Side-chain swaps in a nanobody modelled against DdrOP3

The target was the HTH-type transcriptional regulator DdrOP3 from the Terrabacteria group, or possibly one domain of it: MDERAKQILGRRVEETRKALGISKVDFCVAAGISRPYLDRIEDGTANFTLKVLFKIAPALGMTVSELLEGIE

The starting binder was a nanobody: EVQLVESGGGVVQPGGSLRLSCAASGFTVGDVPMYWYRQAAGIERELIAAIAYLGYKNYVDSVKGRFTISRDNSENTMYLQMNSLRAEDTGLYYCATNLRNRAGLGEMYWGQGTLVTVSS

In silico complex, binder last:
């Protein structure tokens, strides 16, 4: 995954989560991911697998297509 | 127009079972993430179970193996089956969902809560 893509997705995840008012602790439960992994995602340093995208996007109330919008 | 109405709370002895329901209107339950939160006296509300619109279920460790989240799209209702209840499960149980508004921004919607008391 492109380094720019990781940064865009990480920012989008963080901003959307915060707009929903969901803490990192609660979001980890909602998405079924670890806190260290969420930290790396939001910092823009994590690789997203397809499996993880299908965990993250629904927890944000988005489709995977919506989460990936504008990323090539 | 969006409403979430919890029911099924009550008083039960330790080791007992309860099934909570969350009747939804104004949206389709199967199209959105749905959540159960609980709030004990003097403690912040905590997320305990979630079901994604794709059907993935996730739980906090303290309820894994005892609680089961589910939904019935034909009844537009989400459920929480609570087994092997403990005194520490006592609290107000809320259902919630994340819906997108016309601007595409997510917004949390909450029910009124249903009280669960586990005591002998």
């Amino acid at each position: 995954m492109d380094e720019r893509a990781k940064q865009i997705l990480g920012r989008r995840v963080e901003e959307t989560r915060k707009a929903l008012g969901i803490s990192k602790v609660d979001f980890c439960v909602a998405a079924g991911i670890s806190r260290p992994y969420l930290d790396r995602i939001e910092d823009g340093t994590a690789n997203f697998t397809l499996k993880v995208l299908f965990k993250i996007a629904p927890a944000l109330g988005m489709t995977v297509s919506e989460l990936l919008e504008g990323i090539e | 127009e969006v409403q979430l109405v919890e029911s099924g709370g009550g008083v039960v002895q330790p080791g007992g079972s309860l099934r909570l329901s969350c009747a939804a209107s104004g949206f389709t339950v199967g199209d959105v993430p749905m959540y159960w939160y609980r709030q004990a006296a003097g403690i912040e509300r905590e997320l305990i179970a979630a079901i994604a619109y794709l059907g993935y279920k996730n739980y906090v460790d303290s309820v894994k193996g005892r609680f089961t989240i589910s939904r019935d799209n034909s009844e537009n209702t989400m459920y929480l089956q609570m087994n092997s209840l403990r005194a520490e499960d006592t609290g107000l149980y809320y259902c919630a969902t994340n819906l997108r508004n016309r601007a595409g921004l997510g917004e949390m919607y909450w029910g009124q809560g249903t009280l669960v008391t586990v005591s002998s």

The site lay on target helices and adjoining loops. It offered nonpolar side chains such as Leu20, Val29, Ala30 and Pro58, accessible backbone at Ala30, Ala59 and Leu60, and the acidic Glu66. Residues are numbered sequentially along each chain, not by an antibody scheme. All structures and effects on binding described here were predicted by a model, and none was measured at the bench. Each mutant was made from, and compared with, the best design so far, called the incumbent. Swaps always refer to binder residues.

Asn98Ile/Arg100Tyr/Met108Arg scored below the starting design. In the binder's CDR3, Asn98 had hydrogen-bonded to the backbone of target Leu60, Arg100 had paired with target Glu66, and both Asn98 and Met108 had touched target Leu20. The mutant could not be placed reliably, so no single swap could be blamed.

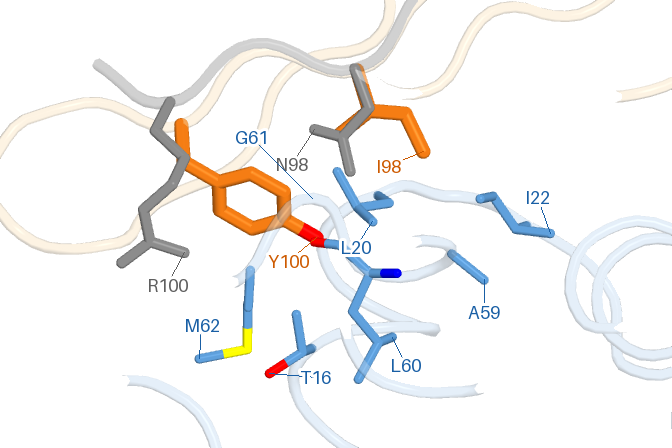
Arg100Tyr and Asn98Ile overlaid on the incumbent's pose near target Leu20, Leu60 and Met62, with old side chains gray, new ones orange and target residues blue. Dashes in these pictures mark polar contacts in a single prediction; the description keeps to bonds found in a majority of the models.

Leu54Lys, in CDR2, scored level with the starting design, which was retained. Lysine lay against target Phe54 as leucine had, suggesting that its hydrocarbon stem was an adequate substitute.

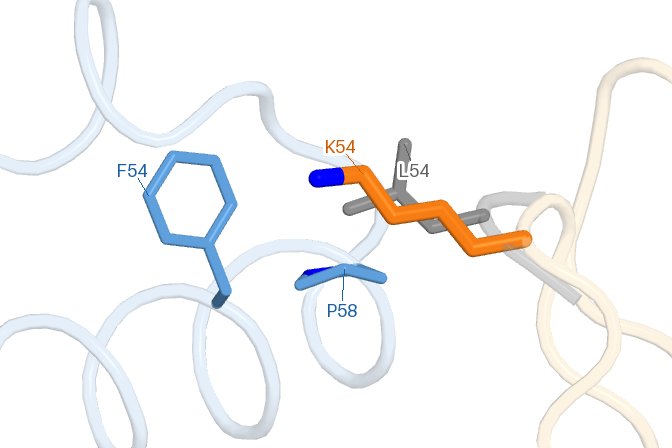
Leu54Lys beside target Phe54 and Pro58.

Ala50Phe scored far above the starting design and became the incumbent. Alanine at this CDR2 position had reached only target Ala30, whereas the ring also met Ala59, probably filling space over these two small nonpolar residues. Binder Tyr53 also gained contact with target Met62, and binder Tyr56 with target Lys55.

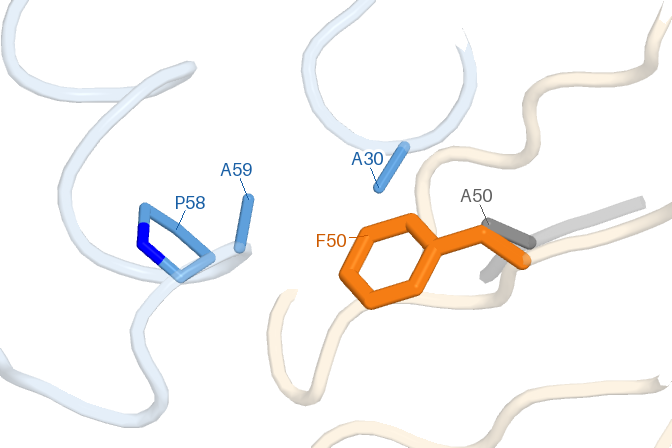
Ala50Phe with target Ala30, Pro58 and Ala59.

Tyr59Trp was expected to hurt binding and was dropped. Either CDR2 ring only grazed target Val29, but binder Tyr35 and Asn98 lost their hydrogen bonds to the backbone of target Ala59 and Leu60, and binder Met108 left target Leu20. The larger ring may have disturbed the fit indirectly.

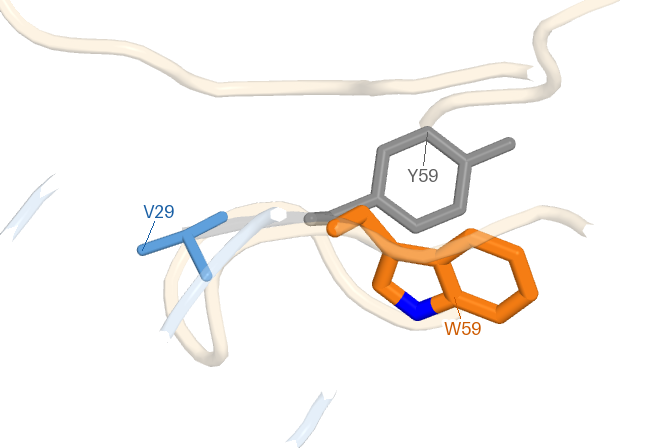
Tyr59Trp beside target Val29.

Pro33Thr/Asn98Ile/Met108Gln scored far below the incumbent. It replaced the CDR1 proline resting on target Gly61 together with two CDR3 residues touching target Leu20. No dependable pose emerged, leaving the three effects unresolved.

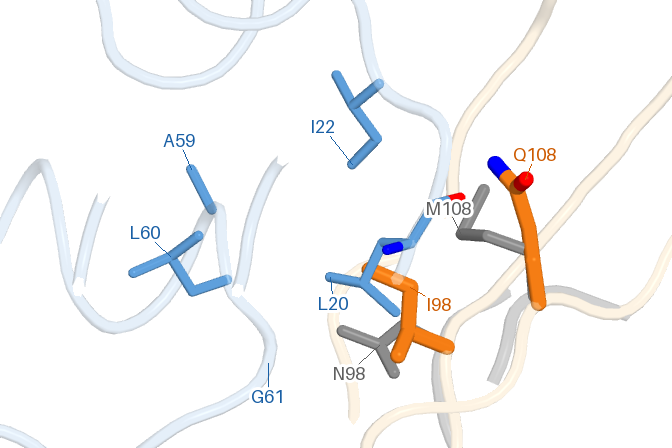
Asn98Ile and Met108Gln overlaid on the incumbent's pose near target Leu20, Ile22 and Leu60.

Pro33Phe/Tyr56Val/Asn58Ile was expected to be a much weaker binder. In the incumbent, Pro33 met target Gly61, while Tyr56 and Asn58 hydrogen-bonded to the backbone of target Lys55 and Ala30, respectively. Valine and isoleucine side chains cannot make such bonds, and phenylalanine is much bulkier than proline, but the mutant's placement was too uncertain to show what mattered.

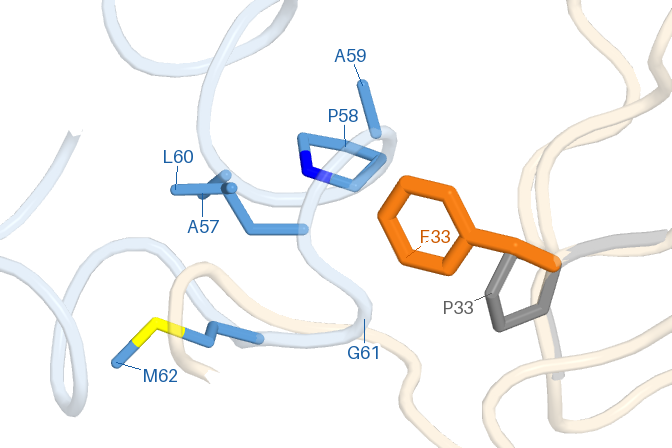
Pro33Phe overlaid on the incumbent's pose near target Pro58, Gly61 and Met62.

Arg100Lys made no appreciable difference to predicted binding, and arginine stayed. Both side chains formed a salt bridge with target Glu66, so either way of presenting a positive charge appeared to serve.

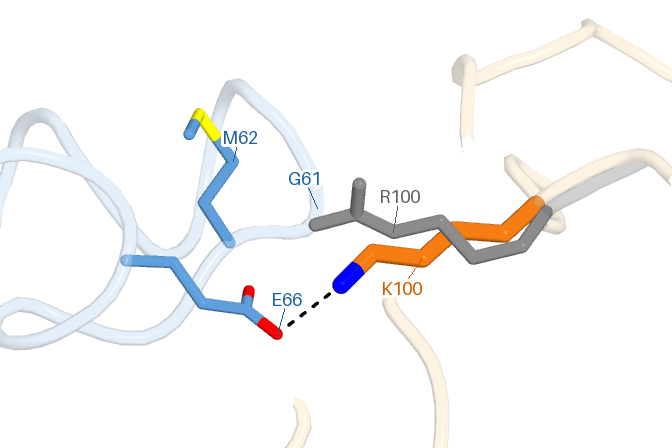
Arg100Lys with target Gly61, Met62 and Glu66.

Phe50Ile scored below the incumbent. Isoleucine kept contact with target Ala30 but not Ala59, suggesting that a shorter, branched side chain could not cover the same surface. Elsewhere, binder Asn58 moved its hydrogen bond from target Ala30 to Val29, and binder Tyr56 bonded to Ala30 instead. CDR3 lost the Asn98 bond to target Leu60 and the Met108 contact with target Leu20.

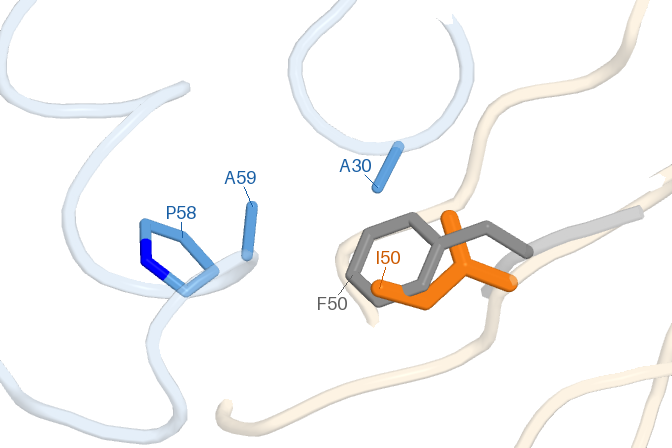
Phe50Ile with target Ala30, Pro58 and Ala59.

Pro33Thr/Phe50Ala/Tyr56Met was expected to be a weaker binder than the incumbent. Threonine traded proline's contact with target Gly61 for a hydrogen bond to the backbone of Pro58. Alanine fell short of target Ala59, and methionine touched target Lys55 without tyrosine's hydrogen bond or its reach to Pro58. Binder Asn98 also lost its bond to target Leu60. Together, these losses apparently outweighed the new bond.

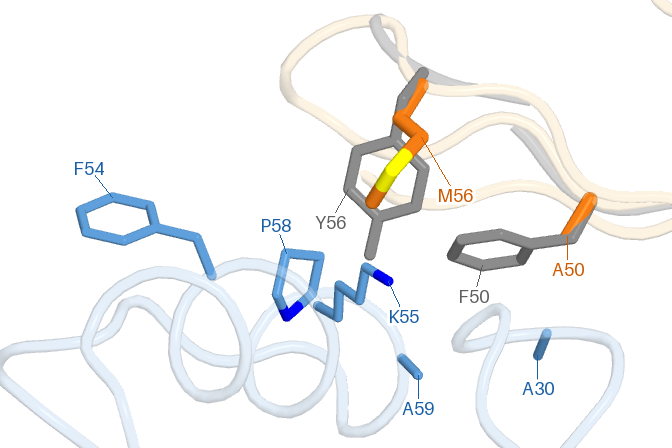
Tyr56Met and Phe50Ala with target Ala30, Lys55, Pro58 and Ala59.

Phe50Tyr scored far below the incumbent. Tyrosine kept the packing against target Ala30 and Ala59 and added a hydrogen bond to the Ala59 backbone, so the contacts did not explain the drop. One possibility is that burying the hydroxyl cost more than its bond repaid.

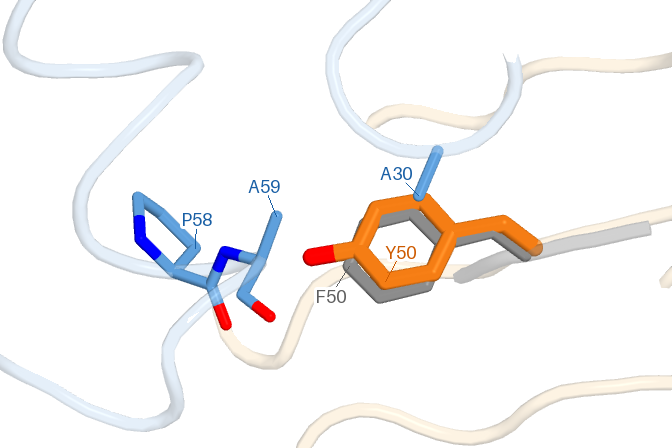
Phe50Tyr with target Ala30, Pro58 and Ala59.

Asn98Ile alone was expected to help, and it joined Phe50 in a new incumbent. Isoleucine gave up the hydrogen bond to the backbone of target Leu60 but packed against Leu60 and Gly61 as well as Leu20, while binder Met108 shifted from target Leu20 to Ile22. This leucine-lined patch seemed to reward nonpolar coverage, a benefit hidden in the earlier triple mutants containing the swap.

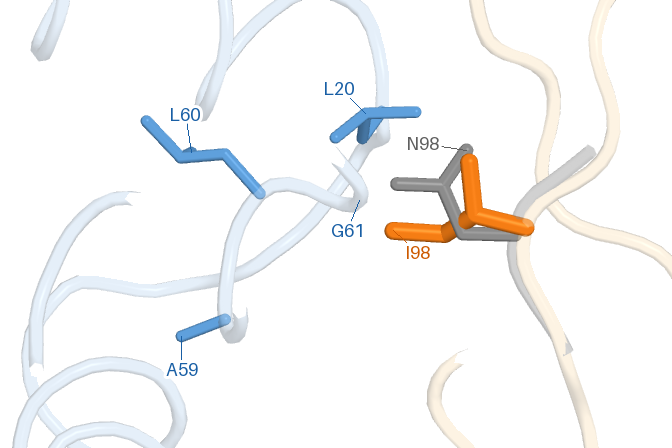
Asn98Ile with target Leu20, Leu60 and Gly61.

Ile98Thr was expected to hurt greatly. Threonine still touched target Leu20 but no longer Leu60 or Gly61, and binder Arg100 lost a hydrogen bond to the backbone of target Gly61. Since both side chains are branched, isoleucine's advantage probably lay in its greater size and nonpolar character.

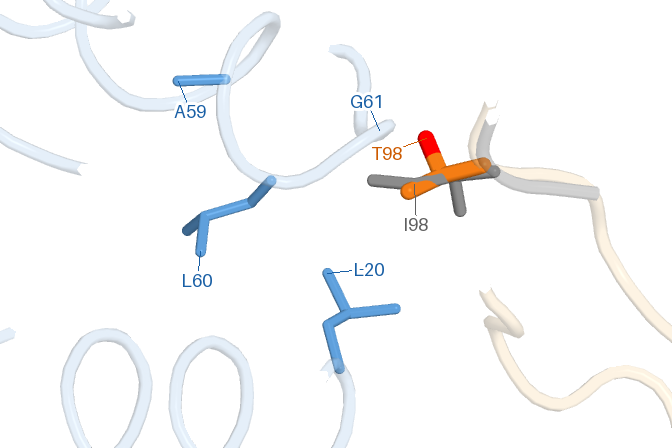
Ile98Thr with target Leu20, Leu60 and Gly61.

With Met108Leu, the design scored below the incumbent. Both side chains lay against target Ile22, and the contacts offered no reason to prefer the more flexible, unbranched methionine.

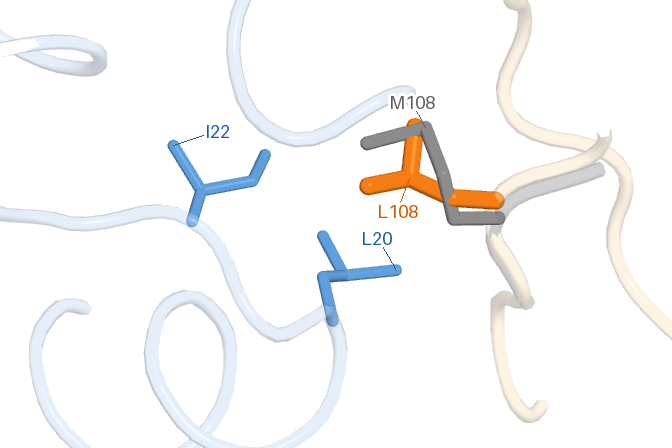
Met108Leu beside target Leu20 and Ile22.

Pro33Leu was expected to be a far weaker binder. Proline had sat against target Gly61, whereas the mutant had no trustworthy pose. Glycine lets a partner come close to the backbone, which may suit a compact proline, and the ring may also have held CDR1 in shape.

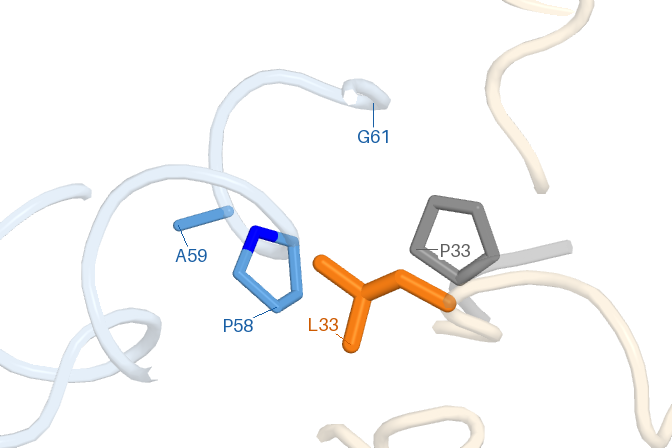
Pro33Leu with target Pro58, Ala59 and Gly61.

Asn58Leu scored far below the incumbent. Asparagine had hydrogen-bonded to the backbone of target Ala30, and the mutant could not be positioned with confidence. Leucine is roughly similar in shape but lacks the amide, which suggested that this position needed its polar group.

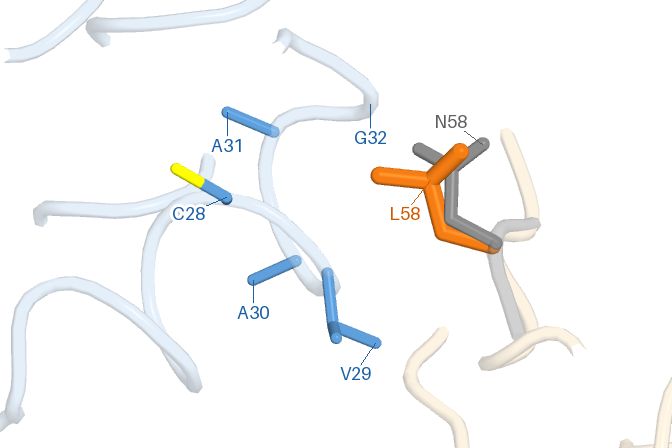
Asn58Leu overlaid on the incumbent's pose near target Val29, Ala30 and Gly32.

Phe50Ala/Tyr56Glu/Gly106Leu scored about even with the incumbent and was not adopted. Alanine kept target Ala30 but lost the ring's contacts with Pro58 and Ala59. Glutamate formed a salt bridge with target Lys55 in place of tyrosine's backbone bonds to Phe54 and Lys55 and its contact with Pro58. In CDR3, glycine had merely brushed target Leu20, whereas leucine reached Met62, although binder Tyr53 lost contact with that methionine. Gains and losses seemed to cancel.

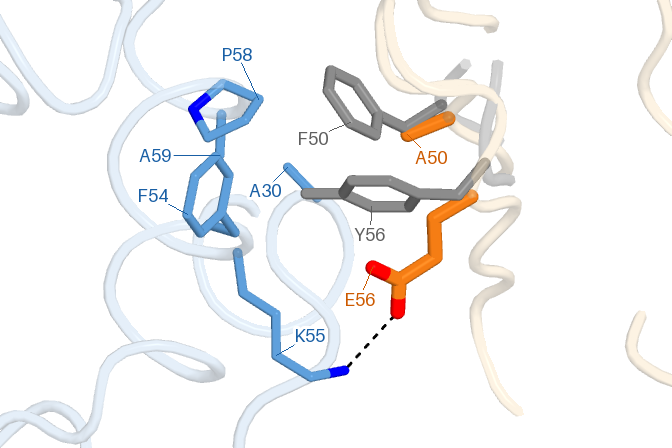
Tyr56Glu and Phe50Ala with target Ala30, Phe54, Lys55 and Pro58.

Phe50Ala/Ala52Thr/Gly106Leu scored above the incumbent and replaced it. Binder Ala50 again touched only target Ala30, and binder Leu106 again met target Met62. In CDR2, Thr52 settled against target Pro58, which alanine had scarcely reached. Binder Leu54 also gained contact with Pro58, and binder Tyr35 with target Ala30, while binder Leu47 lost Ala30 and binder Arg100 lost its bond to target Gly61. The added packing may have compensated for the missing ring. This mutant differed from the previous one both in gaining Thr52 and in keeping Tyr56, so neither could be credited alone.

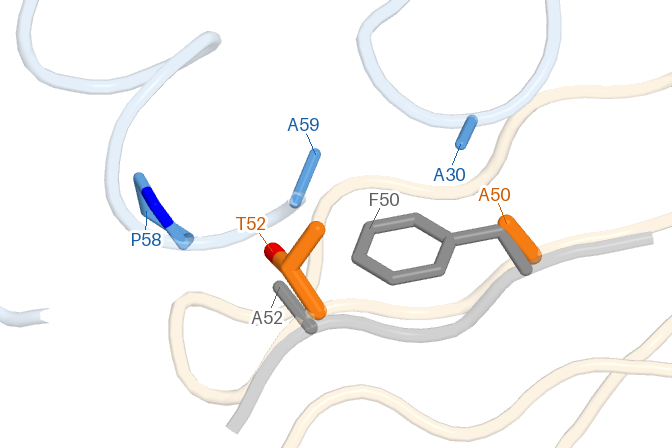
Phe50Ala and Ala52Thr with target Ala30, Pro58 and Ala59.

This was the best design overall. It differed from the start by Ala52Thr/Asn98Ile/Gly106Leu, had a confidently modelled interface and was expected to be a far stronger binder. Its sequence was: EVQLVESGGGVVQPGGSLRLSCAASGFTVGDVPMYWYRQAAGIERELIAAITYLGYKNYVDSVKGRFTISRDNSENTMYLQMNSLRAEDTGLYYCATILRNRAGLLEMYWGQGTLVTVSS

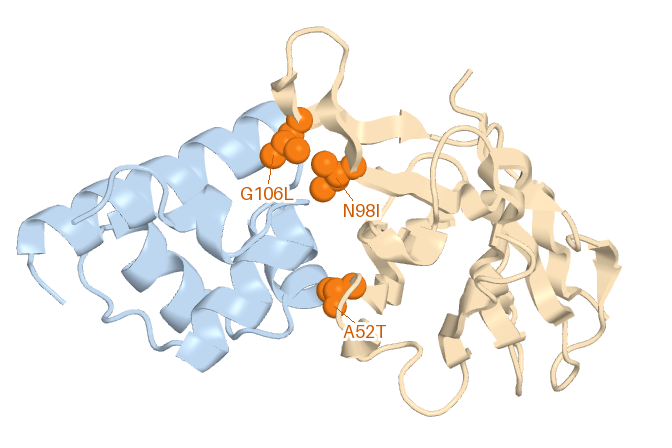
The final complex, with the target pale blue, the binder pale orange and the side chains from Ala52Thr/Asn98Ile/Gly106Leu as orange spheres.

Against this target, the predictions favored broad nonpolar packing with a few polar anchors. In CDR3 that meant isoleucine at 98 against target Leu20, Leu60 and Gly61, methionine at 108 against Ile22, and arginine or lysine at 100 opposite Glu66. Elsewhere they favored binder Pro33 against target Gly61 and binder Asn58 bonded to the backbone of target Ala30. Binder Tyr35, Leu47, Tyr53 and Val60 also made contacts but were never varied, and position 54 accepted leucine or lysine. The target surface around Ala30 and Pro58 was served by phenylalanine at binder position 50 or, better, by alanine there combined with Thr52 and with Leu106 on target Met62. The predictions disfavored tyrosine or isoleucine in place of binder Phe50, leucine at 33, 58 or 108, tryptophan at 59 and threonine at 98.